The target is a bacterial protein containing a type I restriction-modification DNA specificity domain. Its binding site consists mostly of loops, which present both charged and hydrophobic side chains to a 92-residue minibinder.

Target sequence: MPKDWREGILSDIATVMMGQSPAGTTFNTDGIGTVFYQGRAEFGFRFPSRRLFTTQSKRMAMKGDVLVSIRAPVGDLNVAFEPCCLGRGLAAIQSNNCQSFTLYTMFVLKRVLNIYNGEGTVFGSINKDDMMNLPILIPSSQILQRFEVLVNPIDAAIETNYVENCHLQNLRDALFPRLMSGEIDVSHLKTD

Starting binder sequence: MDELRIVSVLVRLKSGEEVYLEPLLDLKGRPYLALFDDDDNLLSAAELPSAEDFARARREIAAANRIADERGEPMEADDDAVAEFIEFIEGQ

In silico complex, binder last:
């Protein structure tokens, strides 16, 4: 164990919030209310896609919270891009004051979380107590602060790239119907 | 909606405990009907005989959830809620 690091558990650096599907709520795809993630199906490279929405959110994650799948498979990770409602297939790991360290701690924990996808489990799931008690190494506050300073710009760049990719996808989706209908004339673009 | 969506209904047991009744697959892809509490502890489960029964369970539990919502109350069940709902599903 490195000097200035100590053994601890996940709940020492973050709060675990298990998702909960709103009782009897009909979800929508029309963008009404809060974006809703029921499981890993919405996960992207870093941030989940916007597909389902609910007007009756119960368990809310905030921008920057780590989202983790808790139902087969256990341990897929994303980050909340915006306030969102979590269903029963997900949990949020809500950092006390070290979002980047918490995210990369969860990436390290993927190997431990994978145990819940195999021997000793029937359904490939993890409960709240087991999540809270996941063993971690915790550096000194000075090392934590340096980690955040070094890594935050990298994570900010990832977010910027995500936003730009969303803009490009929106542009493509706006142009594609016009190209297929002929509203935008491309005959002046010479191709061999 | 989305065929990957988790389907469940809130059930009140005779003890007064409210739990989630949910069809799901185990790690080998075998279908089950299970009860989970709010912290995702597995309380009870029974294997369904087939993929057809799994599809039926998902459909019937989604319908039960809509009915519970319309009535403003959870579904009532005995302590063996899994067996009770399997019998109901098999009668469909």
């Amino acid at each position: 164990m490195p000097k200035d690091w100590r053994e601890g558990i996940l709940s020492d650096i973050a709060t675990v919030m298990m998702g909960q599907s709103p009782a009897g709520t009909t979800f929508n795809t029309d963008g009404i209310g809060t974006v809703f993630y029921q499981g890993r199906a919405e996960f992207g490279f870093r941030f989940p896609s916007r597909r389902l929405f609910t007007t009756q959110s119960k368990r809310m994650a905030m921008k920057g919270d780590v989202l983790v799948s808790i139902r087969a498979p256990v341990g897929d990770l994303n980050v909340a891009f915006e306030p969102c409602c979590l269903g029963r297939g997900l949990a949020a790991i809500q950092s006390n004051n070290c979002q980047s360290f918490t995210l990369y701690t969860m990436f390290v924990l993927k190997r431990v979380l994978n145990i819940y996808n195999g021997e000793g489990t029937v359904f490939g799931s993890i409960n709240k107590d087991d999540m809270m008690n996941l063993p971690i190494l915790i550096p000194s506050s000075q090392i934590l602060q340096r980690f955040e300073v070094l890594v935050n710009p990298i994570d900010a760049a990832i977010e910027t790239n995500y936003v730009e990719n969303c803009h490009l996808q929106n542009l493509r989706d706006a142009l594609f119907p016009r190209l297929m209908s002929g509203e935008i004339d491309v005959s002046h673009l010479k191709t061999d | 909606m989305d065929e990957l969506r988790i389907v469940s209904v809130l059930v009140r047991l005779k003890s007064g405990e409210e739990v989630y009744l949910e069809p799901l697959l185990d790690l080998k892809g075998r279908p089950y009907l299970a009860l989970f509490d709010d912290d995702d502890n597995l309380l009870s489960a029974a294997e369904l005989p087939s993929a057809e029964d799994f599809a039926r369970a998902r459909r019937e539990i989604a319908a039960a959830n809509r009915i519970a919502d319309e009535r403003g109350e959870p579904m009532e069940a005995d302590d063996d809620a899994v067996a009770e709902f399997i019998e109901f599903i098999e009668g469909q």

All structures and binding effects here are inferred by computation, not observed in experiments. Each variant is made from the baseline, the best design so far, and its mutation is kept only if it improves on that design.

How does the tyrosine 20 to leucine variant stack up against the baseline?

Result: Behind it in predicted binding. Binder Tyr20, on the second strand, hydrogen bonds to target Gln20 and rests against target Arg88. Leucine has neither the hydroxyl nor the flat ring, which may explain the loss, though the variant cannot be placed reliably on the target.

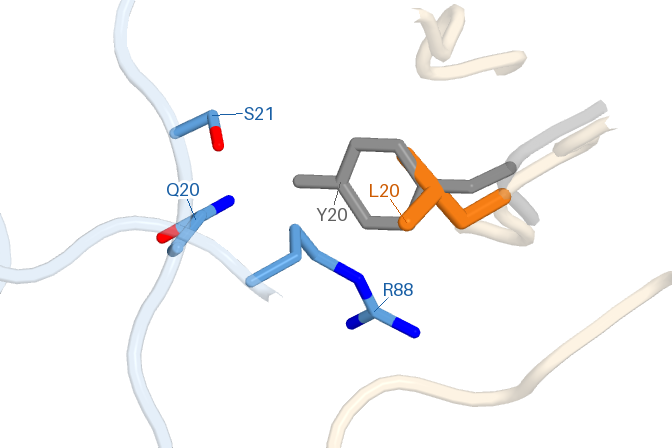
Tyrosine 20 to leucine, with the old side chain gray, the new one orange and target Gln20, Ser21 and Arg88 blue. In every panel, a dashed line is a polar contact in that particular model; the text counts only contacts that most of the models share.

Which way does predicted affinity move with asparagine 41 to leucine?

Result: Sharply downward. Binder Asn41 sits in a loop, touching and hydrogen bonding to target Asn127. Leucine is similar in size but nonpolar, so the amide probably matters. The variant's binding arrangement is uncertain.

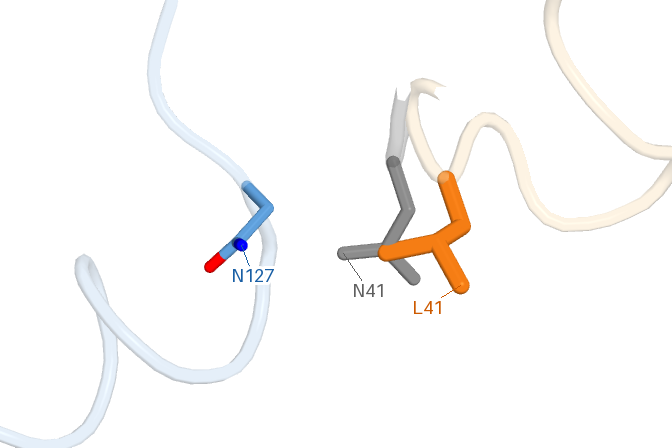
Asparagine 41 to leucine, beside target Asn127.

Is glutamate 22 to proline likely to make the binder stickier?

Result: No, it is predicted to be far less sticky. Binder Glu22, on the second strand, forms salt bridges with target Arg71 and Arg88. Proline removes the charge and may also distort the strand. No dependable model of the complex emerges.

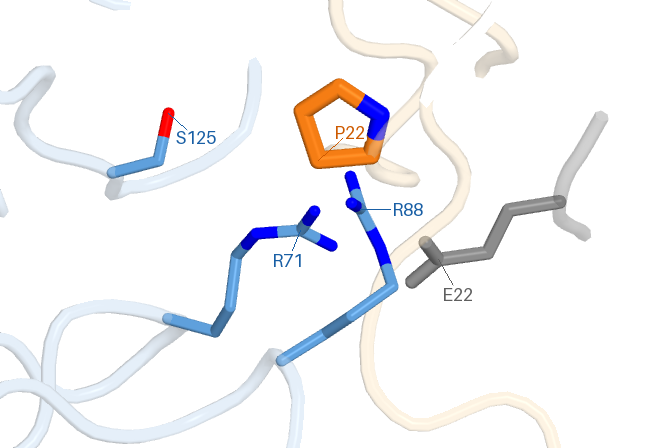
Glutamate 22 to proline, overlaid on the earlier pose, with target Arg71, Arg88 and Ser125.

Where does glutamate 22 to aspartate land relative to the baseline?

Result: Far below it in predicted binding. Aspartate keeps the charge but is one carbon shorter, suggesting that the salt bridges to the target arginines also depend on reach. Its own contacts cannot be assigned with confidence.

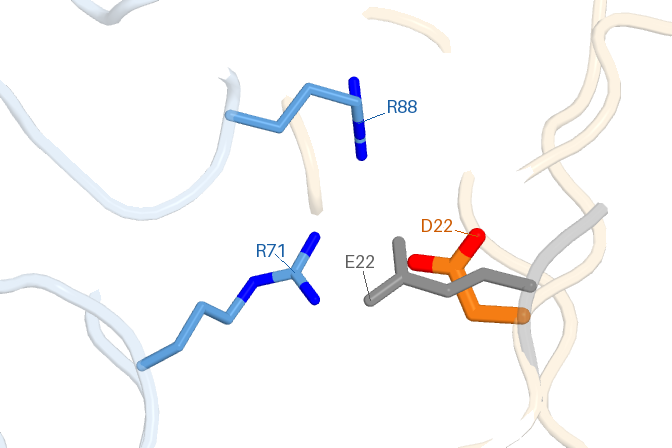
Glutamate 22 to aspartate, overlaid on the earlier pose, with target Arg71 and Arg88.

What is the effect of aspartate 26 to isoleucine?

Result: Computed affinity decreases. Binder Asp26, also on the second strand, lies against target Val122 and Phe123. A hydrophobic replacement might seem to suit these neighbours, but isoleucine's branching may disturb the local backbone. The modelled complex is too uncertain to confirm this.

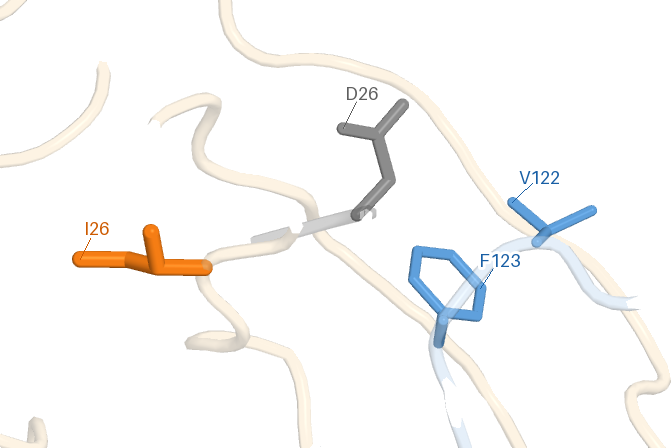
Aspartate 26 to isoleucine, overlaid on the earlier pose, with target Val122 and Phe123.

Gain, loss or no change from leucine 27 to tyrosine?

Result: A predicted loss. Binder loop residue Leu27 nestles against target Gly118 and the stretch from Thr121 to Gly124, sharing a backbone hydrogen bond with Val122. Tyrosine may be too bulky for that fit, although where this variant sits is unresolved.

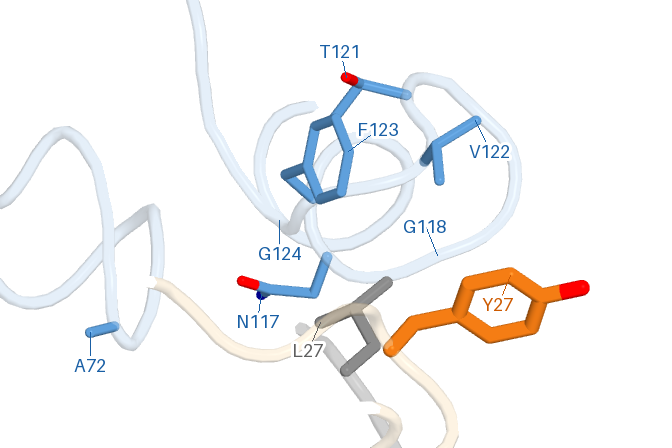
Leucine 27 to tyrosine, among target Gly118, Thr121, Val122, Phe123 and Gly124.

How does the aspartate 40 to asparagine variant compare with the baseline?

Result: Far ahead in predicted binding, making it the new baseline. Binder loop residue Asp40 forms salt bridges with target Arg71 and Arg88. Asn40 instead touches target Met18 and hydrogen bonds to Arg71 and the backbone of Ile126. An amide can donate hydrogen bonds as well as accept them, which may suit this spot better than a charge. The gain comes even though binder Asp2 also loses its salt bridge with target Arg51.

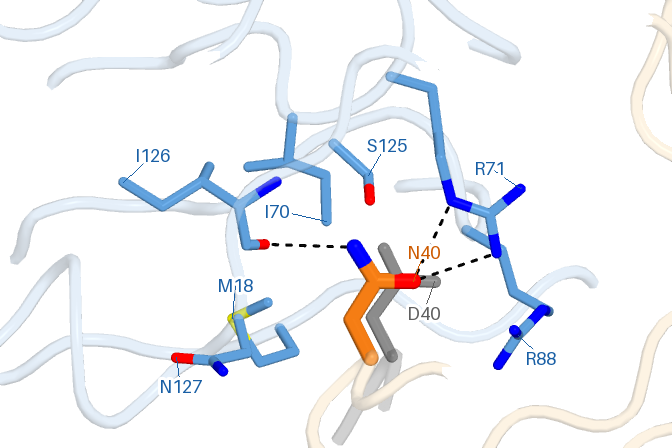
Aspartate 40 to asparagine, with target Met18, Ile70, Arg71, Arg88 and Ile126.

In which direction does modelled affinity move with arginine 5 to glutamate?

Result: Downward. Both residues at this binder loop position touch target Gln38, and Glu5 adds a hydrogen bond to it through its backbone. Binder Leu4, Tyr32 and Ala34 gain contacts, while Leu27 stops packing against target Val122. These mixed changes do not clearly explain the decline.

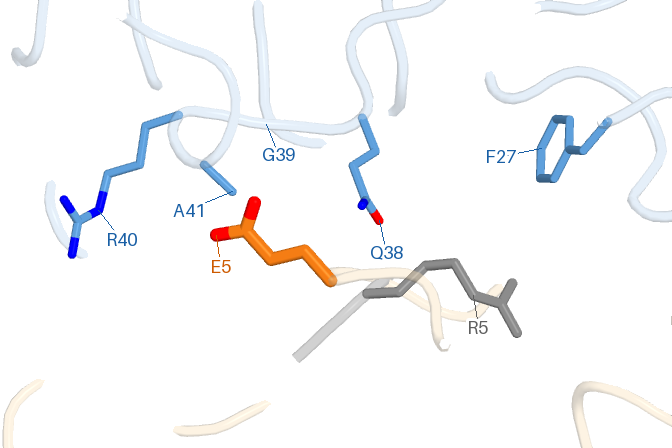
Arginine 5 to glutamate, near target Phe27, Gln38 and Arg40.

Is glutamate 3 to aspartate likely to tighten the binder's hold?

Result: No, the predicted hold is much weaker. Binder Glu3, in a loop, only grazes target Arg40 and Ala41, and the shorter Asp3 makes no lasting contact. Packing shifts elsewhere, with binder Leu27 leaving target Gly118, but the contacts hardly account for so large a drop.

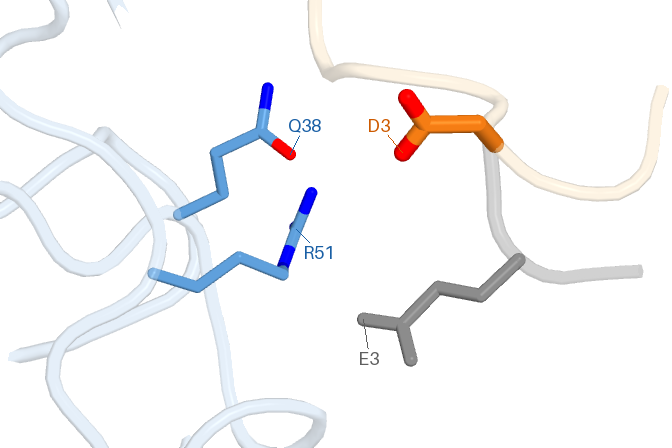
Glutamate 3 to aspartate, with the old binder overlaid on the new pose, near target Gln38 and Arg51.

Where does aspartate 26 to valine stand against the baseline?

Result: Far below it in computed affinity. Binder Val26 still touches target Phe123 but no longer Val122. Next door, binder Leu27 loses its backbone hydrogen bond with target Val122 and its contact with Gly118, and binder Ile6 leaves target Arg71. As with isoleucine, the replacement may misposition the adjoining binder loop.

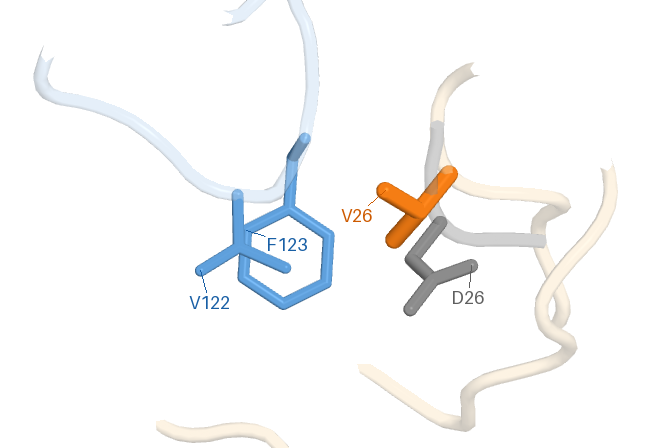
Aspartate 26 to valine, beside target Val122 and Phe123.

How does tyrosine 20 to glutamate affect the binder?

Result: Predicted affinity decreases greatly. An acid might be expected to pair with target Arg88, but the variant finds no convincing placement. Charge apparently cannot replace the tyrosine, with its ring against that arginine and its hydrogen bond to target Gln20.

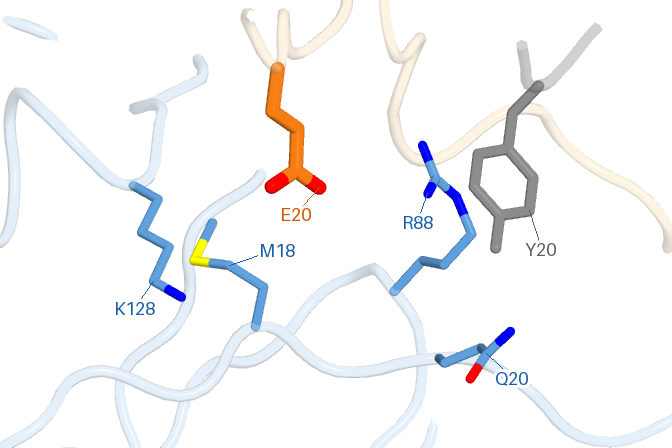
Tyrosine 20 to glutamate, overlaid on the earlier pose, with target Met18, Gln20, Arg88 and Lys128.

Gain, loss or no change from tyrosine 20 to aspartate?

Result: A large predicted loss. Aspartate offers even less reach and surface toward target Gln20 and Arg88, and the complex is again uncertain. Together with leucine and glutamate, this suggests that the aromatic ring is useful here.

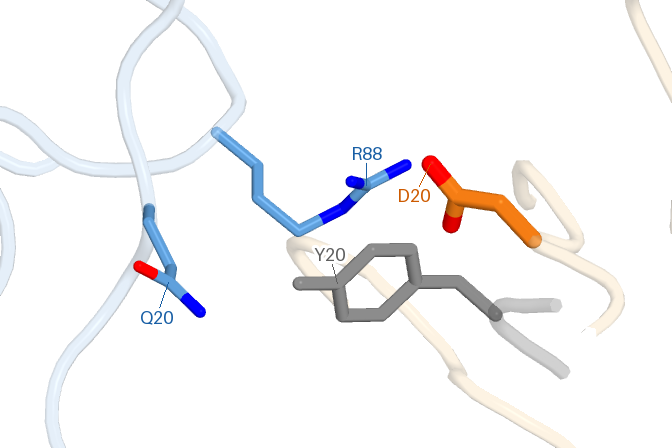
Tyrosine 20 to aspartate, overlaid on the earlier pose, with target Gln20 and Arg88.

How does asparagine 65 to arginine stack up against the baseline?

Result: Ahead in predicted binding, so it joins Asn40 in the baseline. Binder Asn65, on the first helix, just brushes target Ala23. Arginine hydrogen bonds to the backbone of target Pro22, probably thanks to its longer reach. Binder Ser8 also gains a hydrogen bond to target Arg88, which may contribute.

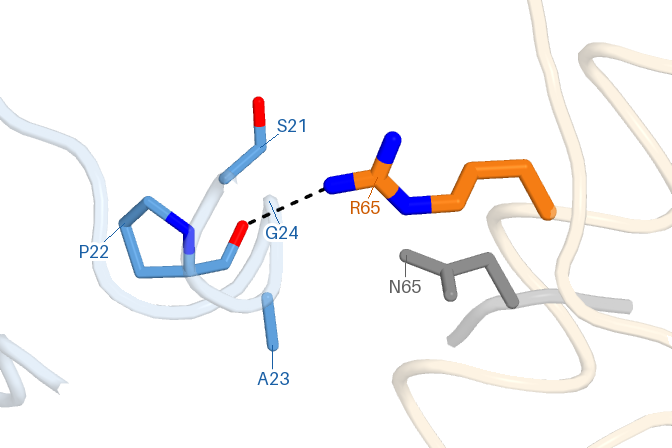
Asparagine 65 to arginine, with target Ser21, Pro22, Ala23 and Gly24.

Which way does computed affinity go with aspartate 26 to tryptophan?

Result: Steeply downward. Tryptophan keeps the contacts with target Val122 and Phe123, but binder Leu27 loses its backbone hydrogen bond with Val122 and its contact with target Thr121. Binder Ser8 also releases target Arg88. All three hydrophobic replacements fit the idea that binder Asp26 helps position the neighbouring loop.

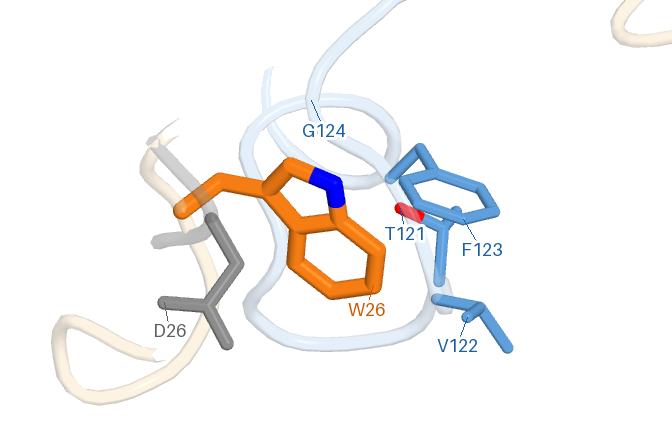
Aspartate 26 to tryptophan, with target Thr121, Val122, Phe123 and Gly124.

Is serine 8 to glutamine likely to make the binder stickier?

Result: No, predicted binding is about the same, and Ser8 stays. Glutamine at this loop position keeps the hydrogen bond to target Arg88 and adds packing against it. That arginine gains bonds to binder Asp37 and Asp38 but loses its salt bridge with binder Glu22, so the changes may cancel.

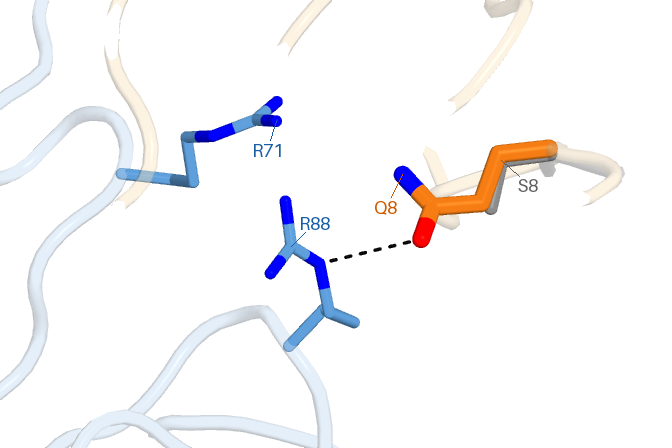
Serine 8 to glutamine, near target Arg71 and Arg88.

Where does tyrosine 32 to isoleucine land relative to the baseline?

Result: Far below it in modelled affinity. Binder Tyr32, on the third strand, leans on target Phe123, whereas isoleucine makes no consistent contact. Other contacts come and go, but losing the aromatic pairing is a plausible cause.

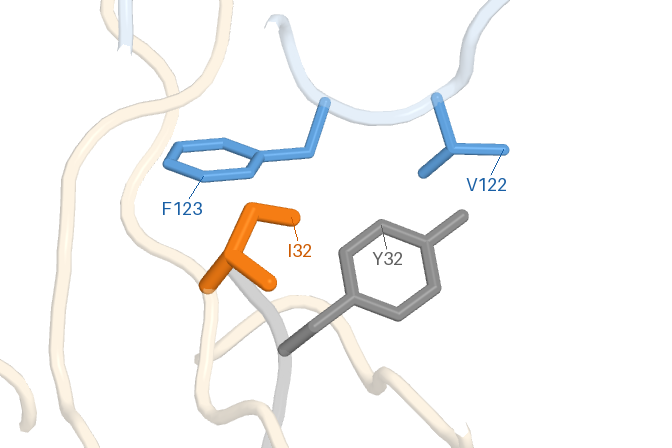
Tyrosine 32 to isoleucine, beside target Val122 and Phe123.

What effect does alanine 45 to phenylalanine have?

Result: No discernible effect on predicted affinity, so Ala45 remains. Both side chains touch target Phe123 from the binder's fourth strand. Binder Ala34 gains contact with Phe123, while binder Leu27 leaves target Thr121. An extra ring may add little where the target is already well covered.

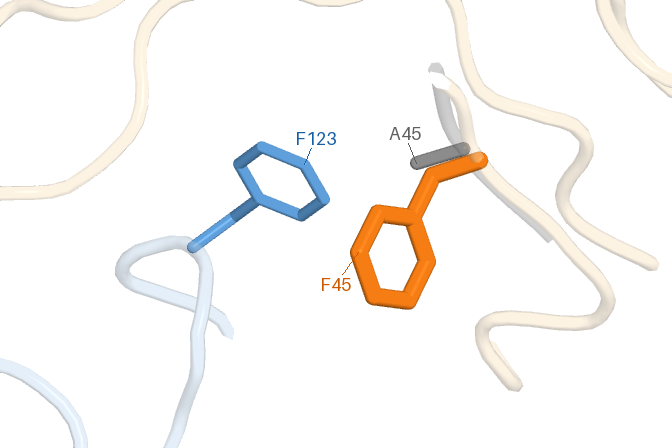
Alanine 45 to phenylalanine, beside target Phe123.

Gain, loss or no change from aspartate 69 to phenylalanine?

Result: A predicted loss. Binder Asp69, on the first helix, touches target Ala23 and hydrogen bonds to the backbone of Gly24. Phenylalanine spreads across target Ala23, Thr26 and Gln56 but gives up that bond, and binder Ser8 loses its bond to target Arg88. These polar links seem to outweigh the contacts gained here and elsewhere.

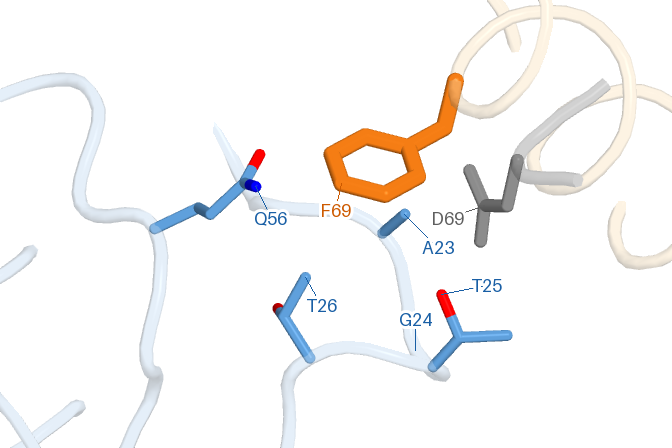
Aspartate 69 to phenylalanine, with target Ala23, Gly24, Thr26 and Gln56.

The best design overall combines aspartate 40 to asparagine with asparagine 65 to arginine. It is predicted to bind far better than the start, and its interface is modelled with confidence.

Final binder sequence: MDELRIVSVLVRLKSGEEVYLEPLLDLKGRPYLALFDDDNNLLSAAELPSAEDFARARREIAAARRIADERGEPMEADDDAVAEFIEFIEGQ

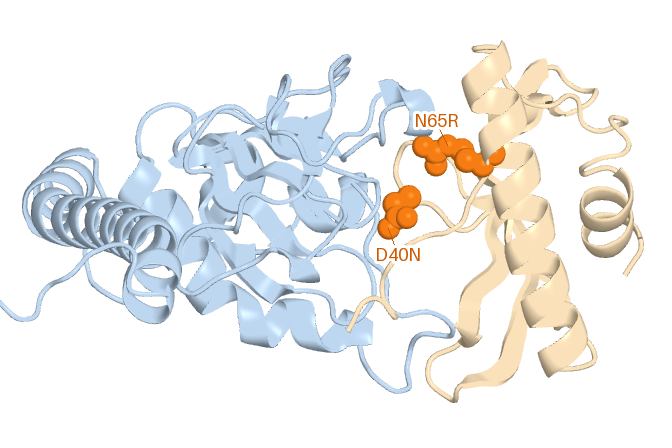
The final complex, with the target pale blue, the binder pale orange and the side chains that differ from the start as orange spheres.

The predictions favor polar side chains with suitable reach. Target Arg71 and Arg88 are best served by a full-length glutamate at binder position 22, with Tyr20 lying against Arg88. Neutral amides suit binder positions 40 and 41: in the final design Asn40 touches target Ile70 and bonds to Arg71 and the Ile126 backbone, while Asn41 pairs with target Asn127. On the binder's helix, Arg65 and Asp69 supply hydrogen bonds to the target backbone at Pro22 and Gly24.

Around target Val122 and Phe123, the models favor binder Leu27 with its backbone hydrogen bond intact, Asp26 beside it and an aromatic ring at position 32. They also prefer keeping binder Glu3 and Arg5, for less clear reasons. Extra size at binder position 8 or 45 brings no predicted benefit. The changes to avoid are hydrophobic replacements at 26, 41 and 69, acids or leucine at 20, aspartate or proline at 22, tyrosine at 27 and isoleucine at 32.